Point mutations in a minibinder designed against Aliivibrio salmonicida peptide deformylase

The target was peptide deformylase from Aliivibrio salmonicida, with the sequence: MAVLEVLTFPDDRLRTVAKPVKTVTPEIQTFIDDMIETMYDEEGIGLAATQVDFHQRIVVIDVSETRDEPMVLINPVITQKSGDDGIEEGCLSVPGAKGMVPRSAEVSVTALDRDGNEFSFDADDLLAICVQHELDHLEGKLFVDYLSPLKRKRIKEKLEKIKKFNEKN

The starting design was a 64-residue minibinder: MIIGRKREWIVDYARDNGISPEALLAFLRAQGVRSYRDVDRLSPMEFFRLQKALQREVERRAAQ

Structure prediction before any mutation:
């Protein structure tokens, strides 16, 4: 298993709309395992394939207290939403930033697991928020898109300076 | 998605919403968190619950 490079805002590849996975191949399964390793190595609770420059609809999540219960969502679809919720969110692709994002309090989801088998679940609390955050990535959306234009601009400028510094050194 | 730096988040959120350090510590103890350092040891789910409880406290104070 390998730790993948995580793209950072304002990298345009983060804006790619992911395509459905047609077949869950061994290569896709290996990539999913790499995504899970990357999520844990970066201390994330969720990671979308878009963030690691792979433009298919794949998400991995682990909100468990033990940090050993990864969920794999291939071609996820939210089939029902209810209620209002929100916390200050952070993202591996927007390092150092946080912000309040409005989310649905509960969602119902249908997806394929790592083996390509269809399953459904209802989510609330942190899992509901995490699912919505990660599925936004598959649509080329970042949590900063919900913030004020001024706050988003400040975040973008900060990260562009860091990127330019890293490229020269 | 990341939860980020738990202690930094809770302290910044309290400050931004006018909760004194003393009131924040009392709040943490009421939630079963004995110290600021123990905030960093919370699981993601435990920290989520703490965040929600603090958000409700801020909303309660704003409604007064």
């Amino acid at each position: 298993m390998a730790v993948l490079e995580v793209l950072t805002f304002p990298d345009d590849r983060l804006r790619t709309v992911a395509k459905p996975v047609k077949t869950v191949t061994p290569e896709i399964q290996t990539f999913i395992d790499d995504m899970i390793e990357t999520m844990y190595d970066e201390e994330g609770i969720g990671l979308a394939a878009t963030q690691v420059d792979f433009h298919q609809r794949i998400v991995v999540i682990d909100v468990s207290e033990t940090r050993d219960e990864p969920m794999v969502l291939i071609n996820p679809v939210i089939t029902q939403k209810s209620g209002d919720d929100g916390i200050e969110e952070g993202c591996l692709s927007v390092p150092g930033a946080k912000g309040m994002v409005p989310r649905s309090a509960e969602v119902s989801v249908t997806a394929l697991d790592r083996d390509g088998n269809e399953f459904s679940f209802d989510a609330d609390d942190l899992l509901a928020i995490c699912v919505q955050h990660e599925l936004d990535h598959l649509e080329g959306k970042l949590f900063v898109d919900y913030l004020s234009p001024l706050k988003r601009k400040r975040i973008k400028e900060k990260l562009e300076k860091i990127k330019k510094f890293n490229e020269k050194n | 998605m990341i939860i980020g730096r738990k202690r930094e988040w809770i302290v910044d959120y309290a400050r931004d919403n006018g909760i004194s350090p003393e009131a924040l510590l009392a709040f943490l103890r009421a939630q079963g968190v004995r110290s600021y350092r123990d905030v960093d040891r919370l699981s993601p789910m435990e920290f989520f619950r703490l965040q929600k409880a603090l958000q409700r406290e801020v909303e309660r104070r704003a409604a007064q």

All structures here were computed, and every reported effect on binding likewise comes from calculation rather than experiment.

The first round tested W9M in the binder's first helix, where Trp9 lay against the target's Glu88 and Lys98. The modelled interface improved, and the variant became the current lead. Met9 kept both partners, while the binder's Ile2 and Asp12 gained packing against the target's Gly44 and Lys98, respectively. A slim, flexible side chain may fit beside these long charged residues more easily than a rigid indole.

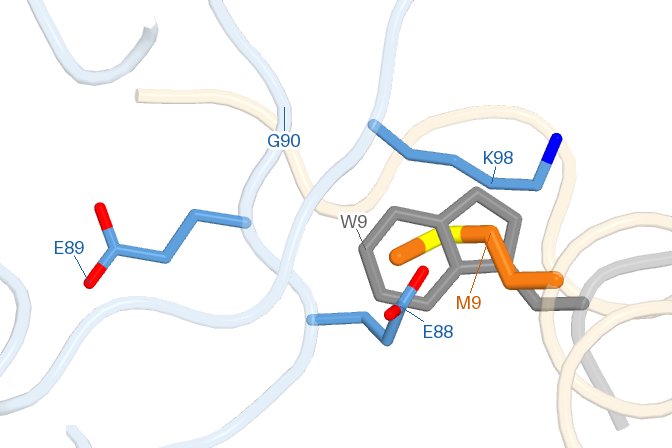
W9M beside target Glu88, Glu89, Gly90 and Lys98, with the old side chain gray, the new one orange and the target's residues blue. Each close-up shows one of several predicted models, with close polar atoms joined by dashes; the text goes by what most predictions agree on, which may be fewer bonds.

In round 2, Q51M replaced a glutamine in the binder's fourth helix that packed on the target's Ile87 and hydrogen-bonded to the backbone of Glu88. Predicted affinity fell, and Gln51 was retained. The methionine only grazed Glu88 and no longer packed on Ile87. Without an amide it could not donate the hydrogen bond, which probably contributed to the decline.

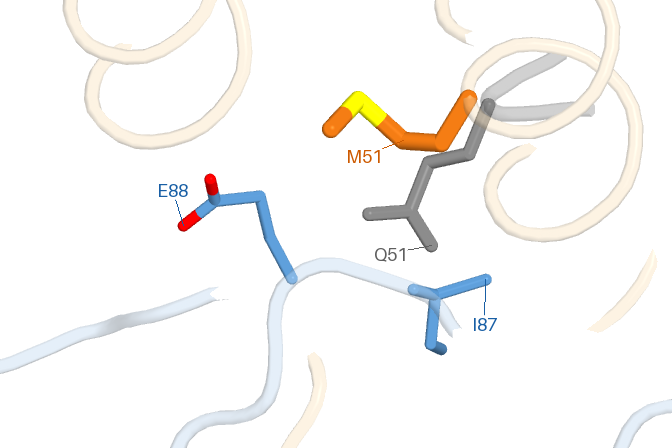
Q51M with the target's Ile87 and Glu88.

Round 3 introduced E8S in the first helix, where the binder's Glu8 formed a salt bridge with the target's Lys98. The ranking was essentially unchanged, so the mutation was not kept. Ser8 made only marginal contact with the lysine. The bridge was apparently dispensable, perhaps because the binder's Asp12 also paired with Lys98.

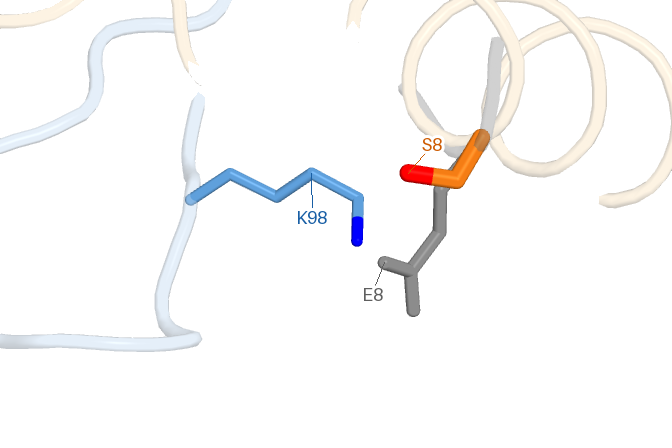
E8S next to Lys98 of the target.

Round 4 returned to position 9 with M9L, exchanging the methionine that rested on the target's Glu88 and Lys98. The modelled interface neither improved nor deteriorated appreciably, and Met9 stayed. Leu9 packed on Lys98 alone, suggesting that a medium-sized aliphatic side chain sufficed here even without reaching Glu88.

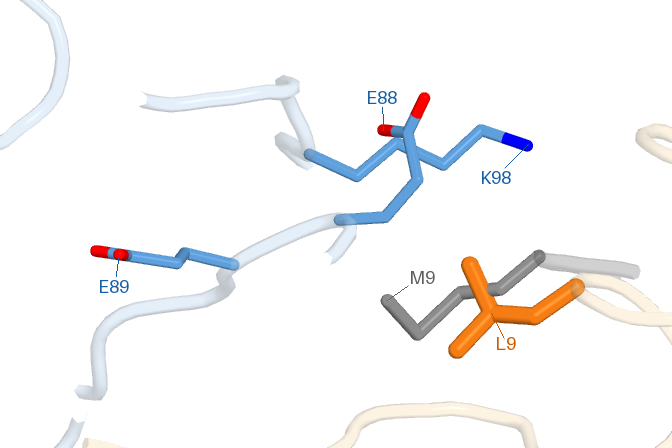
M9L near target residues Glu88, Glu89 and Lys98.

In round 5, Q51R again altered the glutamine that touched the target's Ile87 and the Glu88 backbone. This mutation was predicted to stabilize the complex and joined the current lead. Arg51 preserved the Ile87 packing and formed a salt bridge with Glu88, although the binder's Gln55 lost a hydrogen bond to the backbone of target Gly86. Arginine probably suited the site by offering an aliphatic stem to the isoleucine and a positive tip to the glutamate.

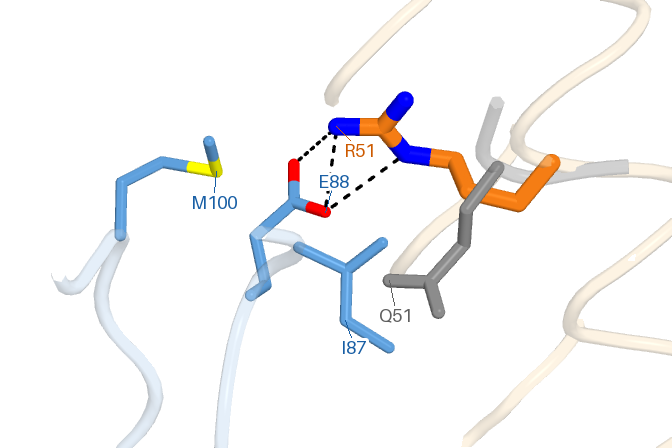
Q51R with the target's Ile87, Glu88 and Met100.

Round 6 applied M1L to the binder's N-terminus. Met1 made backbone hydrogen bonds with the target's Ile45 and Gly46, bonded through its backbone to Glu134, and packed against Ile45, Glu89, Ile129, Cys130 and His133. The variant ranked worse and was set aside. Leu1 kept the hydrogen bonds but lost Ile129; elsewhere, the binder's Ile2 left target Glu43 and Gly44, and the Arg51 salt bridge disappeared. The shorter, branched side chain likely filled this pocket less well.

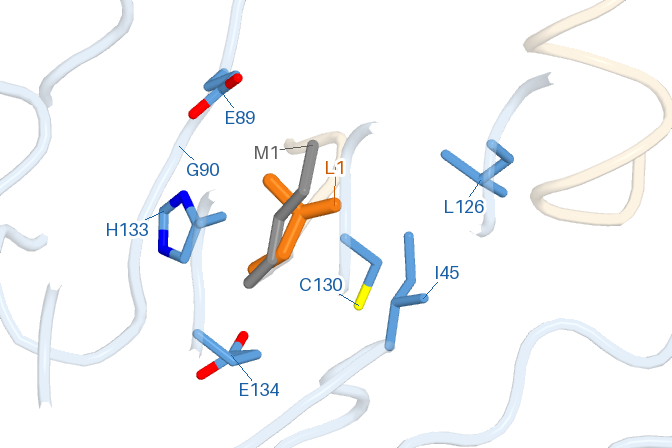
M1L among target residues Ile45, Glu89, Gly90, Leu126, Cys130, His133 and Glu134.

The mutation in round 7 was K52R, in the fourth helix, where the binder's Lys52 formed a salt bridge with the target's Asp85 and a hydrogen bond to the Gly86 backbone. Predicted affinity held steady, and the lysine remained. Arg52 reproduced both interactions, though the binder's Ile3 lost contact with target Ile45. Either long cationic side chain seemed able to serve.

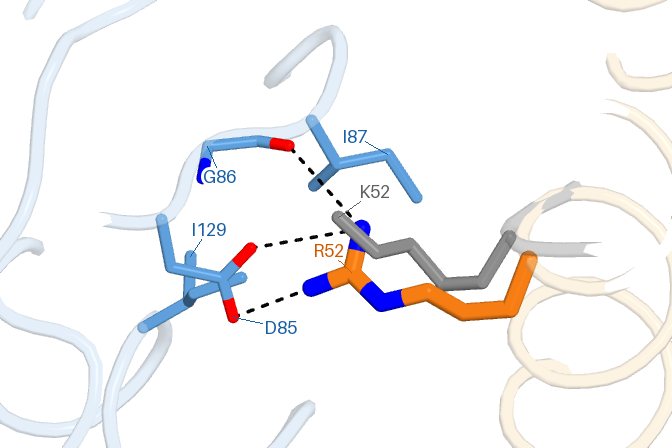
K52R beside the target's Asp85, Gly86, Ile87 and Ile129.

Round 8 tried K52H at the same partner of target Asp85 and Gly86. The modelled interface deteriorated, leaving the current lead as it was. His52 packed on Asp85 and hydrogen-bonded to it, but neither the salt bridge nor the Gly86 bond survived, and the binder's Asp12 lost its bridge to target Lys98. Histidine, being shorter and mostly uncharged, probably lacked the reach and charge shared by lysine and arginine.

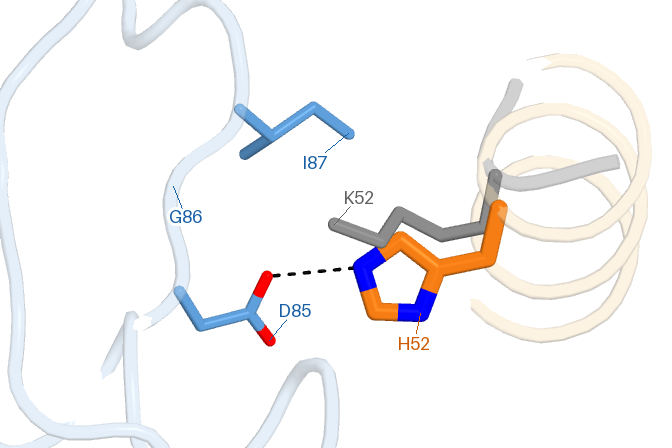
K52H with Asp85, Gly86 and Ile87 of the target.

In round 9, M1R replaced the methionine lodged among the target's Ile45, Glu89, Ile129, Cys130 and His133. Predicted affinity fell sharply, and the mutation was rejected. The variant could not be placed reliably on the target, so its contacts are unknown. A bulky, charged guanidinium group may be hard to accommodate in a pocket that had held a nonpolar thioether, even with glutamates nearby.

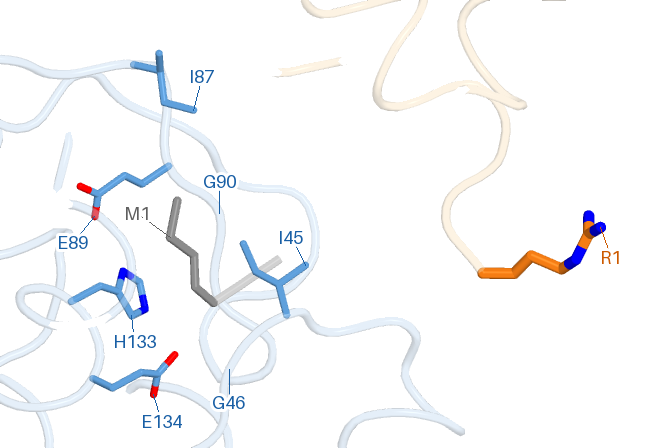
M1R, superposed on the earlier design's pose, with target Ile45, Gly46, Ile87, Glu89, Gly90, His133 and Glu134.

Round 10 combined M9E+F48L. The binder's Met9 touched target Glu88 and Lys98, while Phe48, in the fourth helix, packed on Ile87, Asp125, Leu126 and Ile129. The pair was predicted to destabilize the complex severely and was discarded. No dependable binding geometry emerged. Glu9 might have been repelled by Glu88, and Leu48 might have underfilled a largely hydrophobic patch, but the two effects could not be separated.

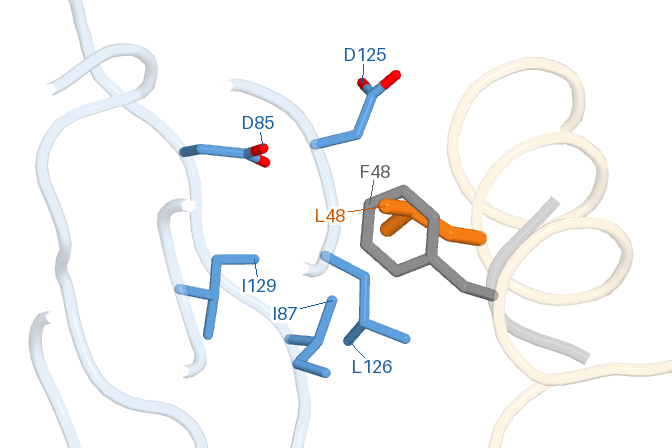
F48L with the target's Asp85, Ile87, Asp125, Leu126 and Ile129.

Round 11 paired Y13H+S43R. The binder's Tyr13 only brushed target Glu88, and Ser43, in the loop before the fourth helix, lay against Glu65. This variant ranked far worse, and neither mutation was kept. Its position on the target was too uncertain to interpret. The sparse original contacts do not explain so large a loss, nor show which mutation caused it.

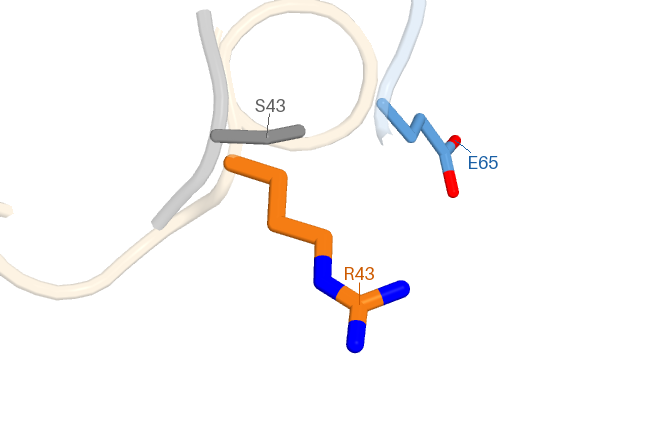
S43R next to the target's Glu65.

In round 12, G4P+E59A changed one residue in the binder's N-terminal loop and another in its fourth helix, neither in consistent contact with the target. Predicted affinity rose, and both mutations entered the current lead. Pro4 packed on the target's Glu89, Gly90 and Lys98, whereas Ala59 stayed clear of the interface; the binder's Ile2 lost contact with target Glu43 and Gly44. Proline may have added surface and stiffened the loop, and alanine may have favored the helix, but neither was tested alone.

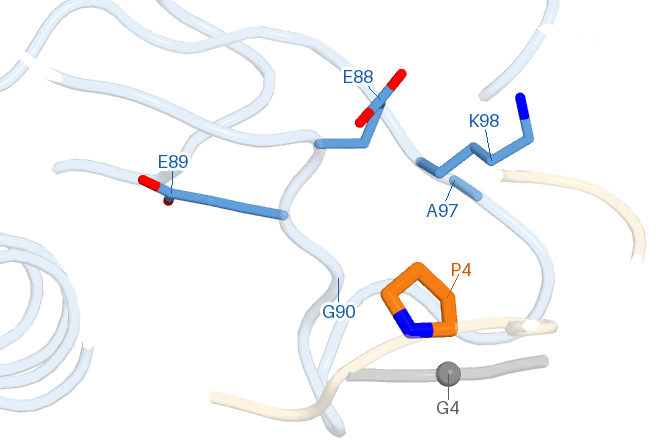
G4P beside target residues Glu88, Glu89, Gly90, Ala97 and Lys98.

Round 13 examined R51Q, restoring glutamine where the binder's Arg51 formed a salt bridge with target Glu88. The reversion was predicted to destabilize the complex, so arginine stayed. Gln51 packed on Ile87 without pairing with Glu88, and the binder's Gln55 recovered its bond to the target's Gly86 backbone. Together with rounds 2 and 5, this pointed to a preference for positive charge at this position.

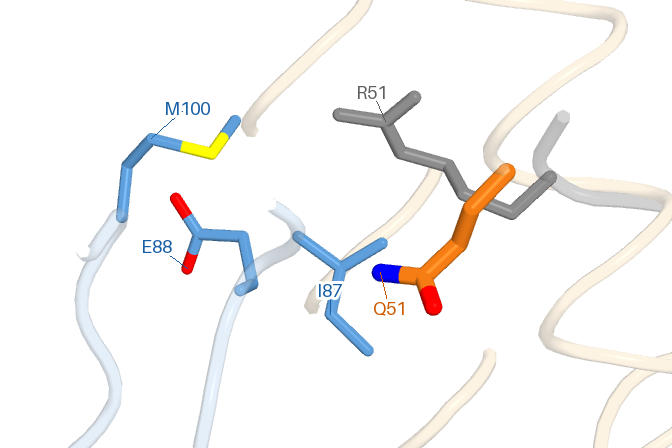
R51Q with Ile87, Glu88 and Met100 of the target.

Round 14 tested M1V+R5H in the N-terminal loop. The binder's Met1 occupied its pocket beside target Ile129, Cys130 and His133, and Arg5 hydrogen-bonded to the backbone of Gly96. The modelled interface deteriorated, and the pair was dropped. Val1 retained the backbone hydrogen bonds but, like leucine, missed Ile129, while His5 scarcely reached Gly96. Either shortened side chain could have been responsible.

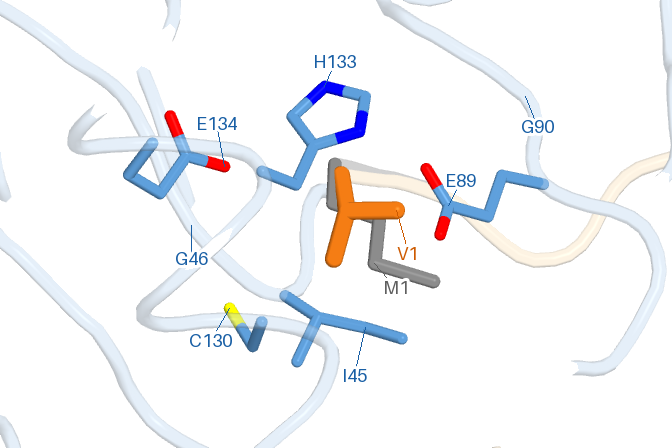
M1V among the target's Ile45, Gly46, Glu89, Gly90, Cys130, His133 and Glu134.

In round 15, I3F enlarged a residue of the binder's N-terminal loop that then packed only on target Ile45. The variant ranked better and became the current lead. Phe3 contacted Ile45, Ile87 and Leu126, and the binder's Ile2 and Lys52 regained their contacts with target Glu43 and Gly44 and with the Gly86 backbone, respectively. The ring probably spanned a hydrophobic patch that isoleucine had only partly covered.

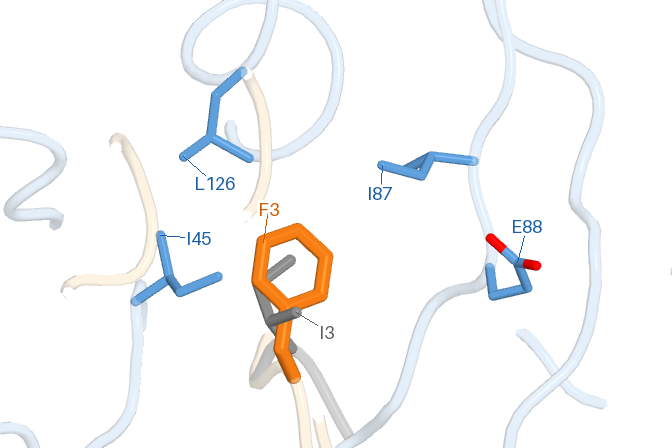
I3F with target residues Ile45, Ile87, Glu88 and Leu126.

Round 16 introduced F3Y, adding a hydroxyl to the ring that lay on the target's Ile45, Ile87 and Leu126. Predicted affinity fell, and Phe3 was retained. Tyr3 touched the same residues, but the binder's Ser43 lost contact with target Glu65, and Lys52 lost its bond to Gly86. The hydroxyl gained no hydrogen bond to the target and may have been costly to bury in these nonpolar surroundings.

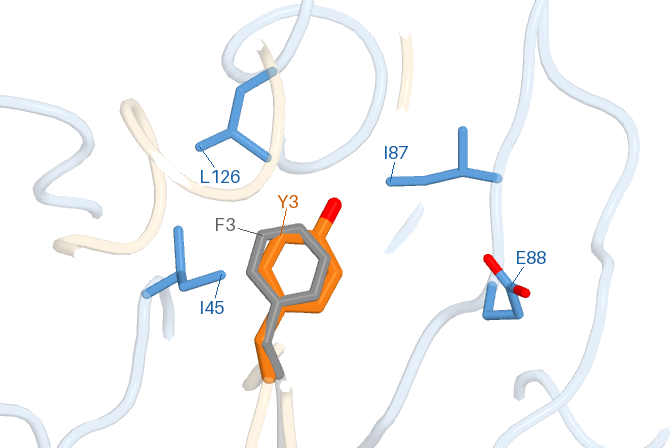
F3Y beside the target's Ile45, Ile87, Glu88 and Leu126.

Round 17 made the mutation M1E, at the residue that packed on target Ile45, Glu89, Ile129, Cys130 and His133 and bonded to Glu134. The modelled interface deteriorated greatly, and methionine stayed. Glu1 still hydrogen-bonded to the Ile45 and Gly46 backbones, but packed on Gly44 and Leu92 instead and lost Glu134. The binder's Ile2 shifted onto target Ile45, Glu89 and His133. The carboxylate was probably excluded from a partly hydrophobic pocket already bordered by acidic residues.

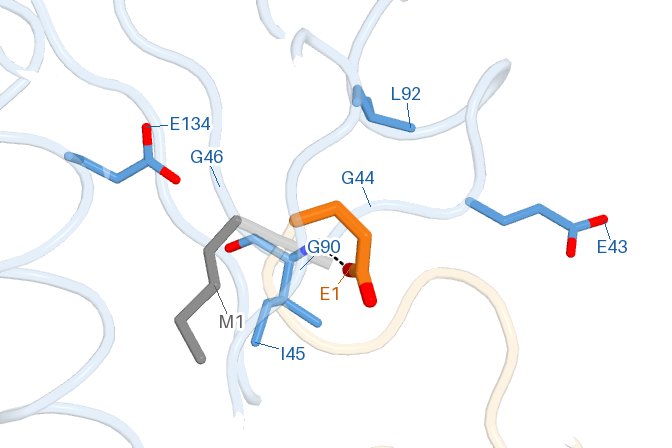
M1E with target Glu43, Gly44, Ile45, Gly46, Gly90, Leu92 and Glu134.

In round 18, P44K replaced the proline at the start of the binder's fourth helix, which rested on target Ile45 and Arg67. A large destabilization of the complex was predicted, and the mutation was not adopted. Lys44 hydrogen-bonded to the Ser64 backbone and, through its own backbone, to Glu65, and it packed on Glu65 and Leu126. Both original contacts vanished, however, and the binder's Phe3 lost target Ile87. The compact proline may have set the helix against the target in a way the new polar bonds could not replace.

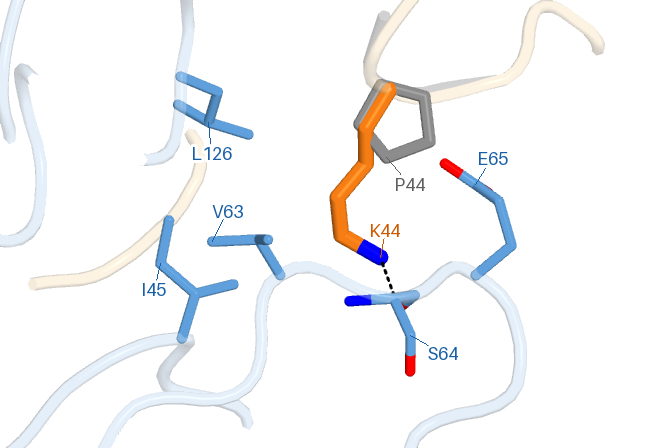
P44K, with the old binder superposed on the new pose, near target Ile45, Val63, Ser64, Glu65 and Leu126.

Round 19 combined M1G+E8Q, removing the binder side chain that reached target Ile129, Cys130 and His133 and neutralizing Glu8, which lay against Lys98. The variant ranked far worse and was rejected. The modelling gave no trustworthy arrangement of the complex. Emptying the methionine pocket seems the likelier cause, since position 8 had tolerated serine, although neither mutation was isolated.

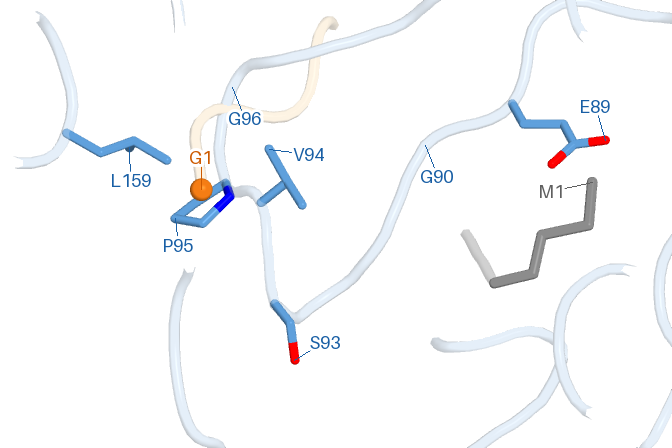
M1G, superposed on the earlier design's pose, with target Glu89, Gly90, Ser93, Val94, Pro95, Gly96 and Leu159.

The best design overall was the lead from round 15, carrying I3F+G4P+W9M+Q51R+E59A. It ranked far better than the starting design, and its interface was predicted with confidence. Its sequence was: MIFPRKREMIVDYARDNGISPEALLAFLRAQGVRSYRDVDRLSPMEFFRLRKALQREVARRAAQ

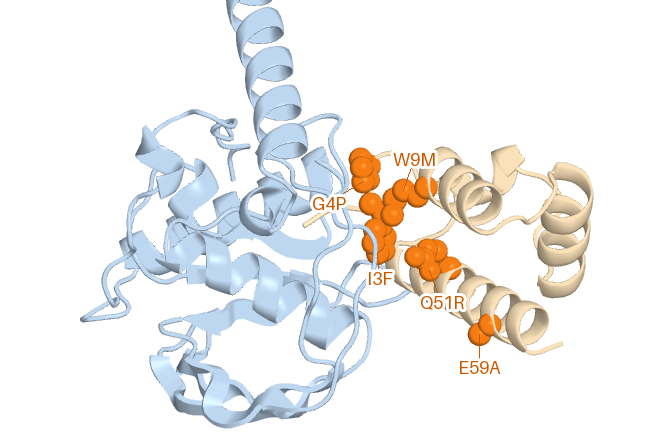
The whole final complex, with the target pale blue, the binder pale orange and the side chains that differ from the start as orange spheres.

For this target, the predictions favor a binder anchored by an N-terminal methionine, with its backbone bonded to target Ile45, Gly46 and Glu134 and its side chain reaching Ile129, Cys130 and His133. Every variant that replaced it ranked worse, and charged replacements far worse. The binder's Ile2 extends this anchor along target Gly90, Cys91 and Leu92. Position 3 favors a nonpolar aromatic ring across target Ile45, Ile87 and Leu126, with phenylalanine preferred to isoleucine or tyrosine. The binder's Phe48 shares that patch and Pro4 rests on target Gly90, although both were changed only in double mutants.

Around this core, the predictions favor long cationic side chains on the binder: arginine at 51 for target Glu88, and lysine or arginine at 52 for Asp85. They also favor proline at 44 and methionine or leucine at 9, beside target Lys98, whereas the charge at 8 appears optional. They argue against charge or branching at position 1, a ring hydroxyl at 3, lysine at 44, and neutral substitutes at 51 or 52.